# Substitutions in a minibinder against a universal stress protein

The target is a universal stress protein from Chloroflexota.

Target sequence: MYDTILVPLDGSELAKAIIPHVKAMAAGHQAEVILLHVLPATGVVPDVAAKERQEAEEELSEVEDELIKDGVKARKAIRHGADPAAEIVDYADVNDIDLIAMSTHGRSGVGRWVWGSVASRVLRGTSAPILLIRSPGAPVSVG

Starting binder: DDLEEILKEVKKEPKGGPPKIEVDVEKLDDDAIKLIEKLLDFGAYNILVPKDNGKVKIVLIKYNN

All structures and effects described here are model predictions, and none has been tested by experiment.

## The binder's second helix and its neighbours

The first step changes the binder's Asp29 to His and Leu40 to Met. Asp29, in a loop, has no lasting target contact, while Leu40, in helix 2, rests against the target's Thr104 and Leu132. The pair is predicted to be tolerated, and the starting design remains the reference, the best design so far. Met40 also reaches the target's Ile133 and Arg134, but the binder's Asp41 loses its salt bridge to Arg112, which may offset this.

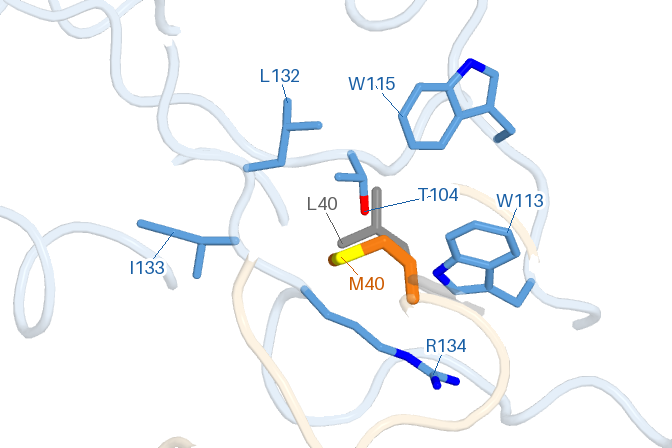
Leu40 to Met near the target's Thr104, Leu132, Ile133 and Arg134, with the old side chain gray, the new one orange and target residues blue. The close-ups each come from a single predicted structure, whose polar contacts are dashed; a bond that most other predictions lack is treated as absent in the text.

Step 2 changes Ile33 to Arg, in helix 2, where the isoleucine lies against the target's Arg124. The result is a large predicted loss, so the reference stays. No reliable binding pose emerges. Replacing a nonpolar contact with a positive charge beside another arginine probably causes repulsion.

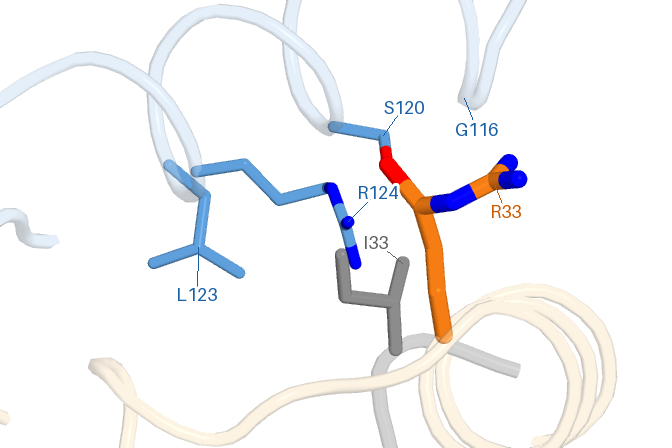
Ile33 to Arg, with the target's Ser120, Leu123 and Arg124.

Step 3 combines Leu28 to Glu with Leu48 to Trp. Leu28, in the loop before helix 2, touches the target's Leu123, and Leu48, in strand 2, touches its Leu131. This variant is predicted to bind much worse and is dropped. Its placement is uncertain, and either the added charge or the bulky ring could be responsible.

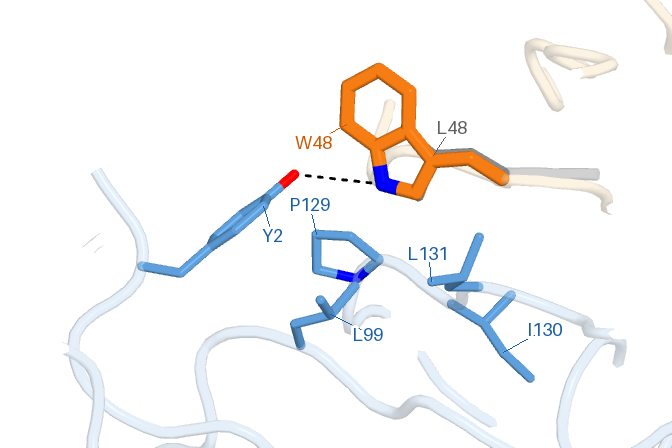
Leu48 to Trp, with the target's Tyr2, Leu99 and Leu131.

Step 4 makes Ile36 to Met and Leu48 to Asp. Ile36, in helix 2, only grazes the target's Leu123 and Leu132, while Leu48 lies on its Leu131. Predicted affinity is far lower, and the reference holds. There is no dependable pose. Aspartate would suit a leucine partner poorly, though Met36 may share the blame.

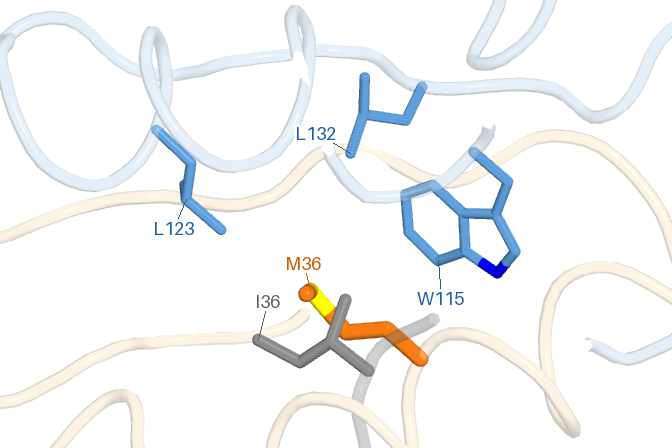
Ile36 to Met, with the target's Trp115, Leu123 and Leu132.

Step 5 tries Leu28 to Asn and Leu40 to Gly, replacing side chains that meet the target's Leu123 and its Thr104 and Leu132, respectively. The predicted effect is about neutral, and neither is kept. The binder shifts, Asn28 has no steady partner, and Gly40 just brushes the target's Trp113. The binder's Asp41 salt bridge and Val49 packing on Ile130 also disappear. The contacts do not explain why so little changes overall.

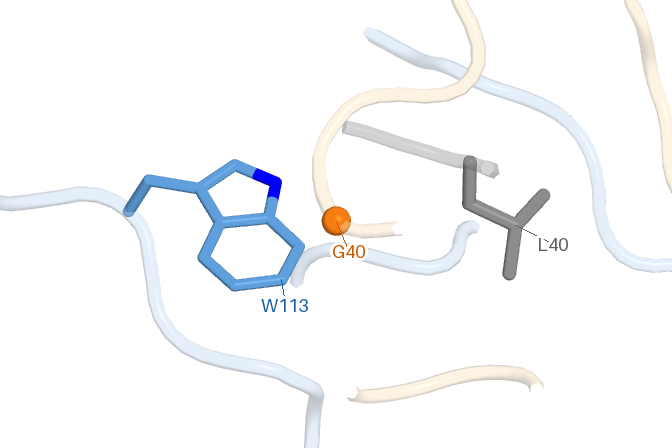
Leu40 to Gly near the target's Trp113, with the old binder overlaid on the new pose.

Step 6 pairs Leu28 to Pro with Lys51 to Arg. Leu28 contacts the target's Leu123, and Lys51, in strand 2, lies against its Ser127 and Pro129. The pair is predicted to be damaging and is discarded. With no trustworthy pose, a proline-stiffened loop and a bulkier cation both remain possible causes.

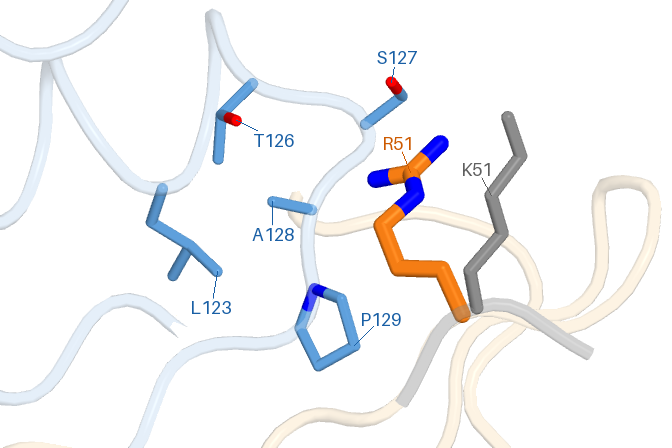
Lys51 to Arg, with the target's Thr126, Ser127 and Pro129.

## The paired strand and the binder's tail

Step 7 changes Ile47 to Val in strand 2, whose backbone here hydrogen-bonds to that of the target's Leu132. The substitution is predicted to be tolerated, without displacing the reference. The bond persists, as expected for another β-branched, strand-favoring residue, although the binder's Asp41 loses its salt bridge.

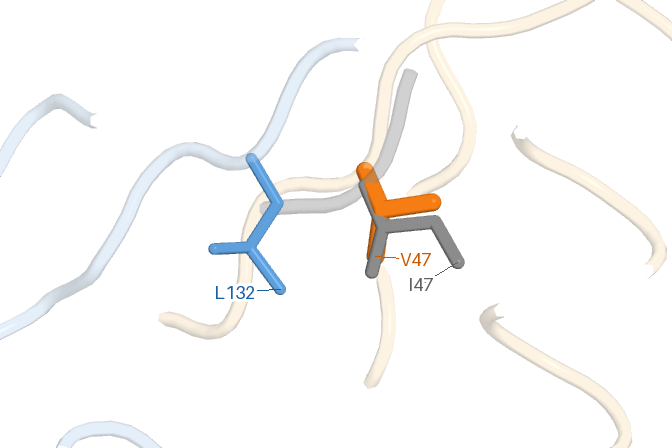
Ile47 to Val beside the target's Leu132.

Step 8 changes Tyr63 to Ile in the binder's tail, where the ring makes only glancing contact with the target's Pro136. This brings a predicted gain and becomes the reference. Ile63 has no steady target contact, so the benefit seems indirect. The binder's Leu40 and Asn46 gain hydrogen bonds with the target's Arg134, while the Asp41 salt bridge is lost.

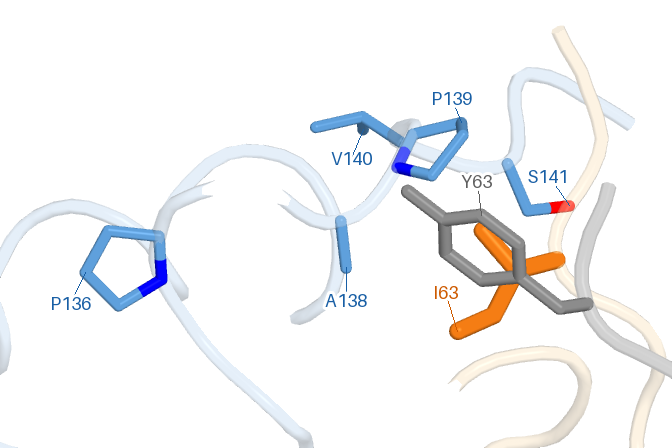
Tyr63 to Ile, with the target's Pro136, Pro139 and Val140.

Step 9 joins Ile47 to Val with Pro50 to Val, both in strand 2. Ile47 pairs with the backbone of the target's Leu132, and Pro50 scarcely reaches its Pro129. The predicted effect is positive, and both enter the reference. Val47 keeps the pairing, Val50 packs against Pro129, and the binder's Lys51 bonds to the backbone of the target's Arg124. The binder's Leu40 trades Thr104 for Ile133, and the recent Arg134 bonds vanish. Since Val47 alone was neutral on an earlier reference, Val50 is the likelier contributor, perhaps because valine suits a strand better than proline.

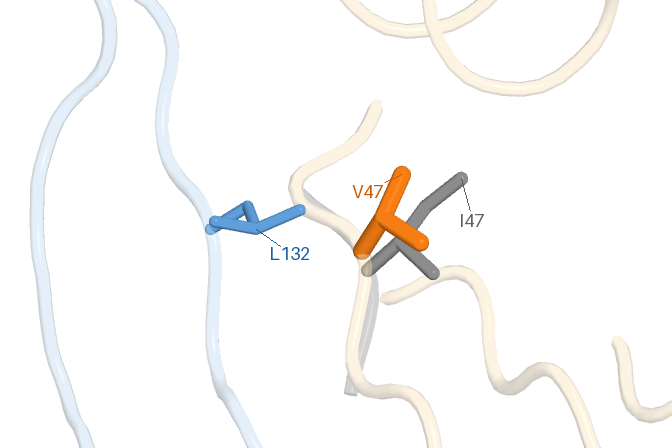
Ile47 to Val, with the target's Leu132.

## Around the target's Trp115 and Leu132

Step 10 changes Glu37 to Arg in helix 2. In the current reference, the glutamate lies on the target's Trp115 and hydrogen-bonds to it. Predicted affinity is essentially unchanged, so Glu37 stays. Arg37 keeps the packing without the bond, suggesting that a long side chain against the ring matters more than its charge.

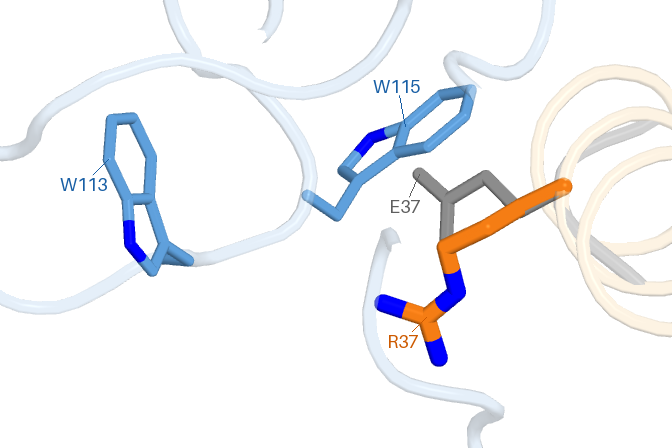
Glu37 to Arg, with the target's Trp113 and Trp115.

Step 11 makes Leu40 to Ser and Leu48 to Phe. Leu40 now covers the target's Trp115, Leu132 and Ile133, and Leu48 still meets its Leu131. The variant is predicted to bind worse and is set aside. Phe48 spreads onto the target's Leu99, Pro129 and Ile130, while Ser40 retains only a backbone hydrogen bond to its Arg134. Lost nonpolar packing may contribute, but the design with Gly40 was tolerated earlier, so the ring may instead fit poorly.

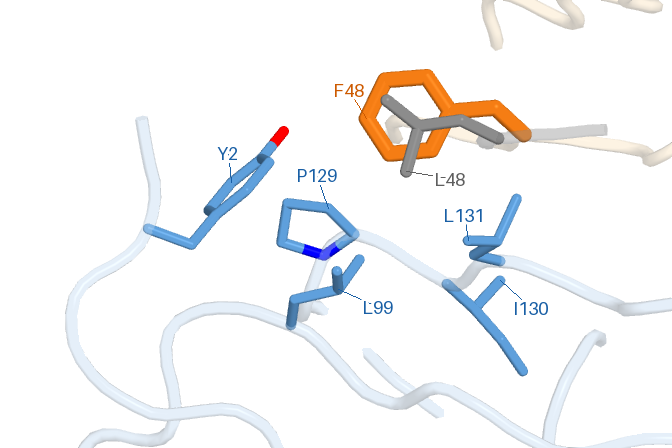
Leu48 to Phe, with the target's Leu99, Pro129, Ile130 and Leu131.

Step 12 changes Val47 to Ser, at the backbone pairing with the target's Leu132. It is predicted to be strongly damaging, and Val47 is retained. The backbone bond survives, although the binder's Leu40 leaves the target's Ile133. Because isoleucine and valine both serve here, a branched nonpolar side chain probably supports the strand or the binder's core.

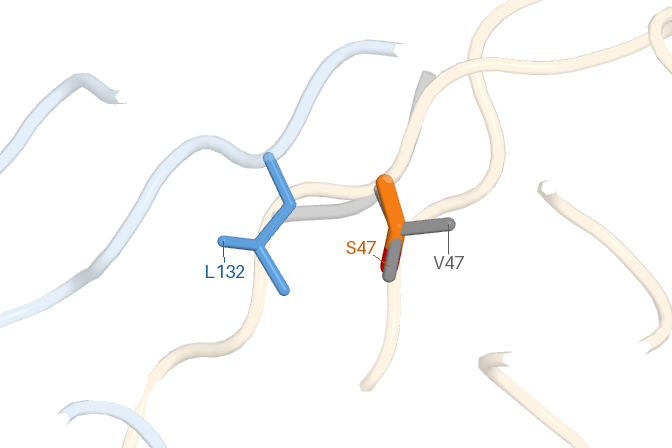
Val47 to Ser beside the target's Leu132.

Step 13 combines Ile36 to Lys and Glu37 to Ala. Ile36 lightly touches the target's Trp115 and Leu123, and Glu37 packs and hydrogen-bonds with Trp115. A large predicted loss follows, leaving the reference unchanged. No convincing pose is found. A charge near nonpolar residues, reduced cover of the tryptophan, or both could be the cause.

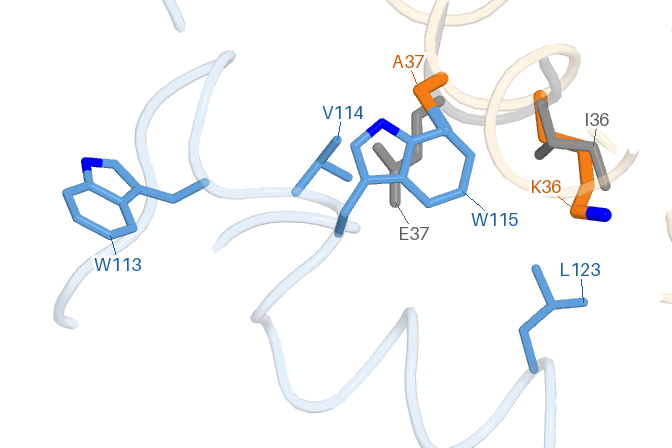
Ile36 to Lys and Glu37 to Ala, with the target's Trp115 and Leu123.

## The strand face over the target's Leu131 and Ile133

Step 14 makes Asn46 to Thr and Leu48 to His, strand 2 residues that rest on the target's Ile133 and Leu131, respectively. The predicted effect is negative, so neither carries forward. Both contacts remain, and His48 adds packing and a hydrogen bond with the target's Tyr2. That bond may not repay the cost of placing a polar ring on a nonpolar surface, though Thr46 cannot be excluded.

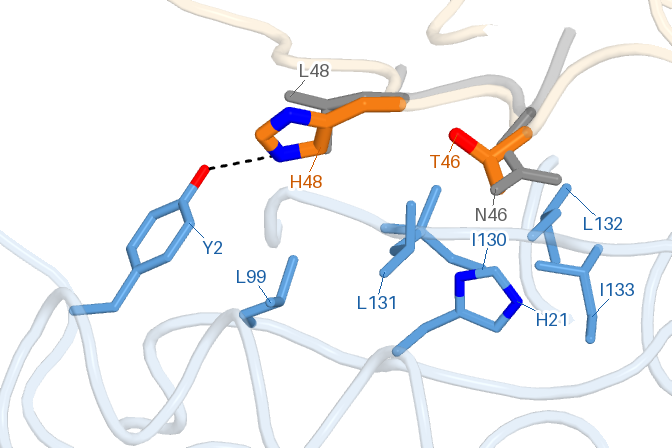
Asn46 to Thr and Leu48 to His, with the target's Tyr2, Leu131 and Ile133.

Step 15 pairs Leu7 to Tyr with Asn46 to Leu. Leu7, in helix 1, has no regular target contact, while Asn46 touches the target's Ile133. The pair is predicted to be advantageous and forms the new reference. Tyr7 stays off the interface, Leu46 extends to the target's His21 and Leu131, and the binder's Ile63 now meets Ile133. Broader hydrophobic packing is the likely reason, although the substitutions are not tested separately.

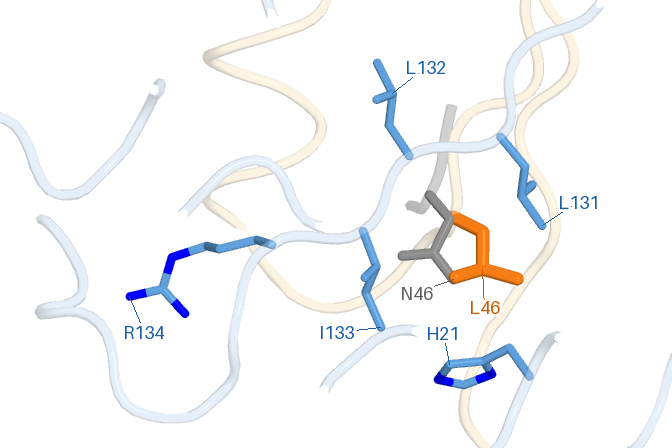
Asn46 to Leu, with the target's His21, Leu131 and Ile133.

## The helix face and its flanking contacts

Step 16 changes Leu40 to Phe and Leu48 to Met. The former leucine contacts the target's Trp115, Leu132 and Ile133, and the latter its Leu131. Predicted affinity is much lower, and both leucines stay. Phe40 keeps Leu132 but turns to the target's Thr104, Trp113 and Arg134, while Met48 adds its Tyr2. Reaching more residues need not mean fitting better, and either side chain may be the wrong shape.

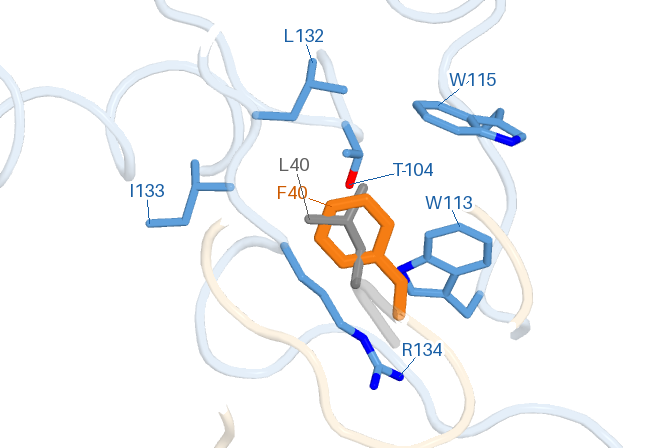
Leu40 to Phe, with the target's Thr104, Trp113, Leu132 and Arg134.

Step 17 combines Leu28 to Met with Glu37 to Arg, whose original side chains lie on the target's Leu123 and Trp115, respectively. This gives a predicted loss and is not kept. Both contacts persist, and Arg37 adds a hydrogen bond to the target's Ser141, so the contacts offer no explanation. The earlier tolerance of Arg37 points tentatively to Met28.

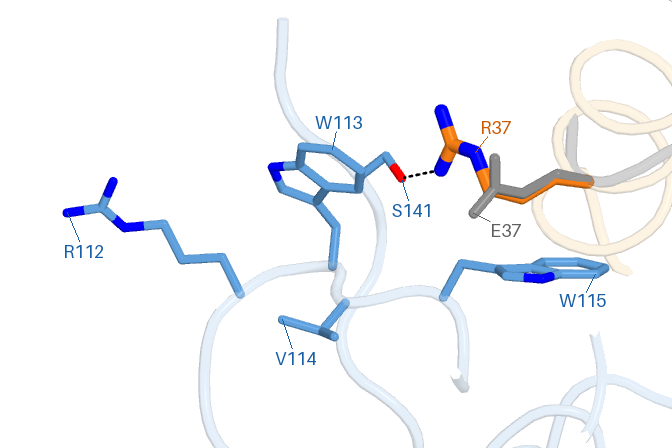
Glu37 to Arg, with the target's Trp115 and Ser141.

Step 18 makes Glu37 to Arg and Phe42 to Leu in helix 2. Glu37 rests on the target's Trp115, and Phe42 has no consistent target partner. The variant is predicted to bind about as well as the reference, which stands. Arg37 again lies on Trp115 and Leu42 stays clear of the target, consistent with little change at the interface.

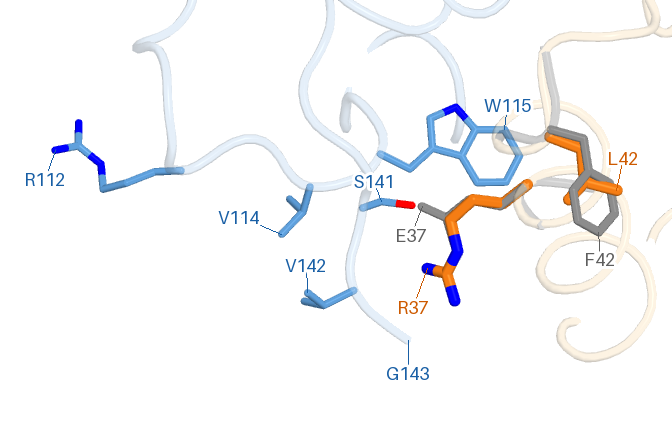
Glu37 to Arg and Phe42 to Leu, with the target's Val114, Trp115 and Ser141.

## The interface as a whole

The best design comes from step 15 and carries Leu7 to Tyr, Asn46 to Leu, Ile47 to Val, Pro50 to Val and Tyr63 to Ile. It is predicted to bind far better than the start, with a confidently modelled interface.

Final binder: DDLEEIYKEVKKEPKGGPPKIEVDVEKLDDDAIKLIEKLLDFGAYLVLVVKDNGKVKIVLIKINN

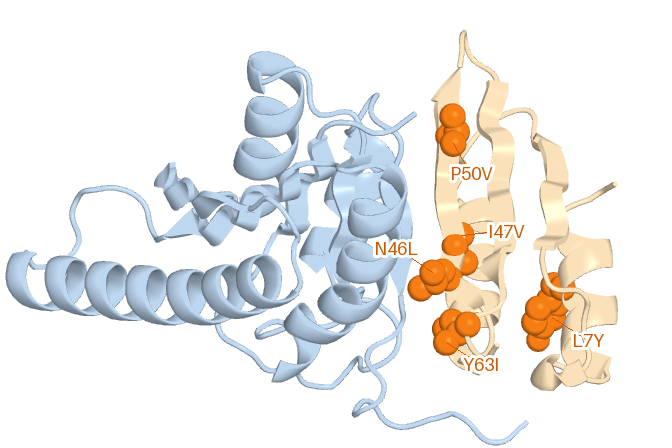
The final complex, with the target pale blue, the binder pale orange and side chains that differ from the start as orange spheres.

The predictions favor a binder strand that extends the target's sheet, with Val47 and Val49 pairing with the backbone of the target's Leu132 and Ile130. Position 47 needs a branched nonpolar residue, either valine or isoleucine. The binder's Leu46, Leu48, Val50 and Ile63 cover the target's His21, Pro129, Leu131 and Ile133, and Lys51 bonds to the target's backbone at Leu123, Arg124 and Thr126. Every design that replaces Leu48 fares worse, though always alongside another substitution.

On the helix, the predictions favor aliphatic residues at 33, 36 and 40 against the target's Trp115, with Leu28 nearby on its Leu123. The binder's Asp30 and Asp41 form salt bridges with the target's Arg124 and Arg134, and position 37 accepts a long side chain of either charge. The clearest things to avoid are arginine at 33 and serine at 47. Paired substitutions also counsel against charge at 36 or 48 and aromatic rings at 40 or 48, even where these add contacts.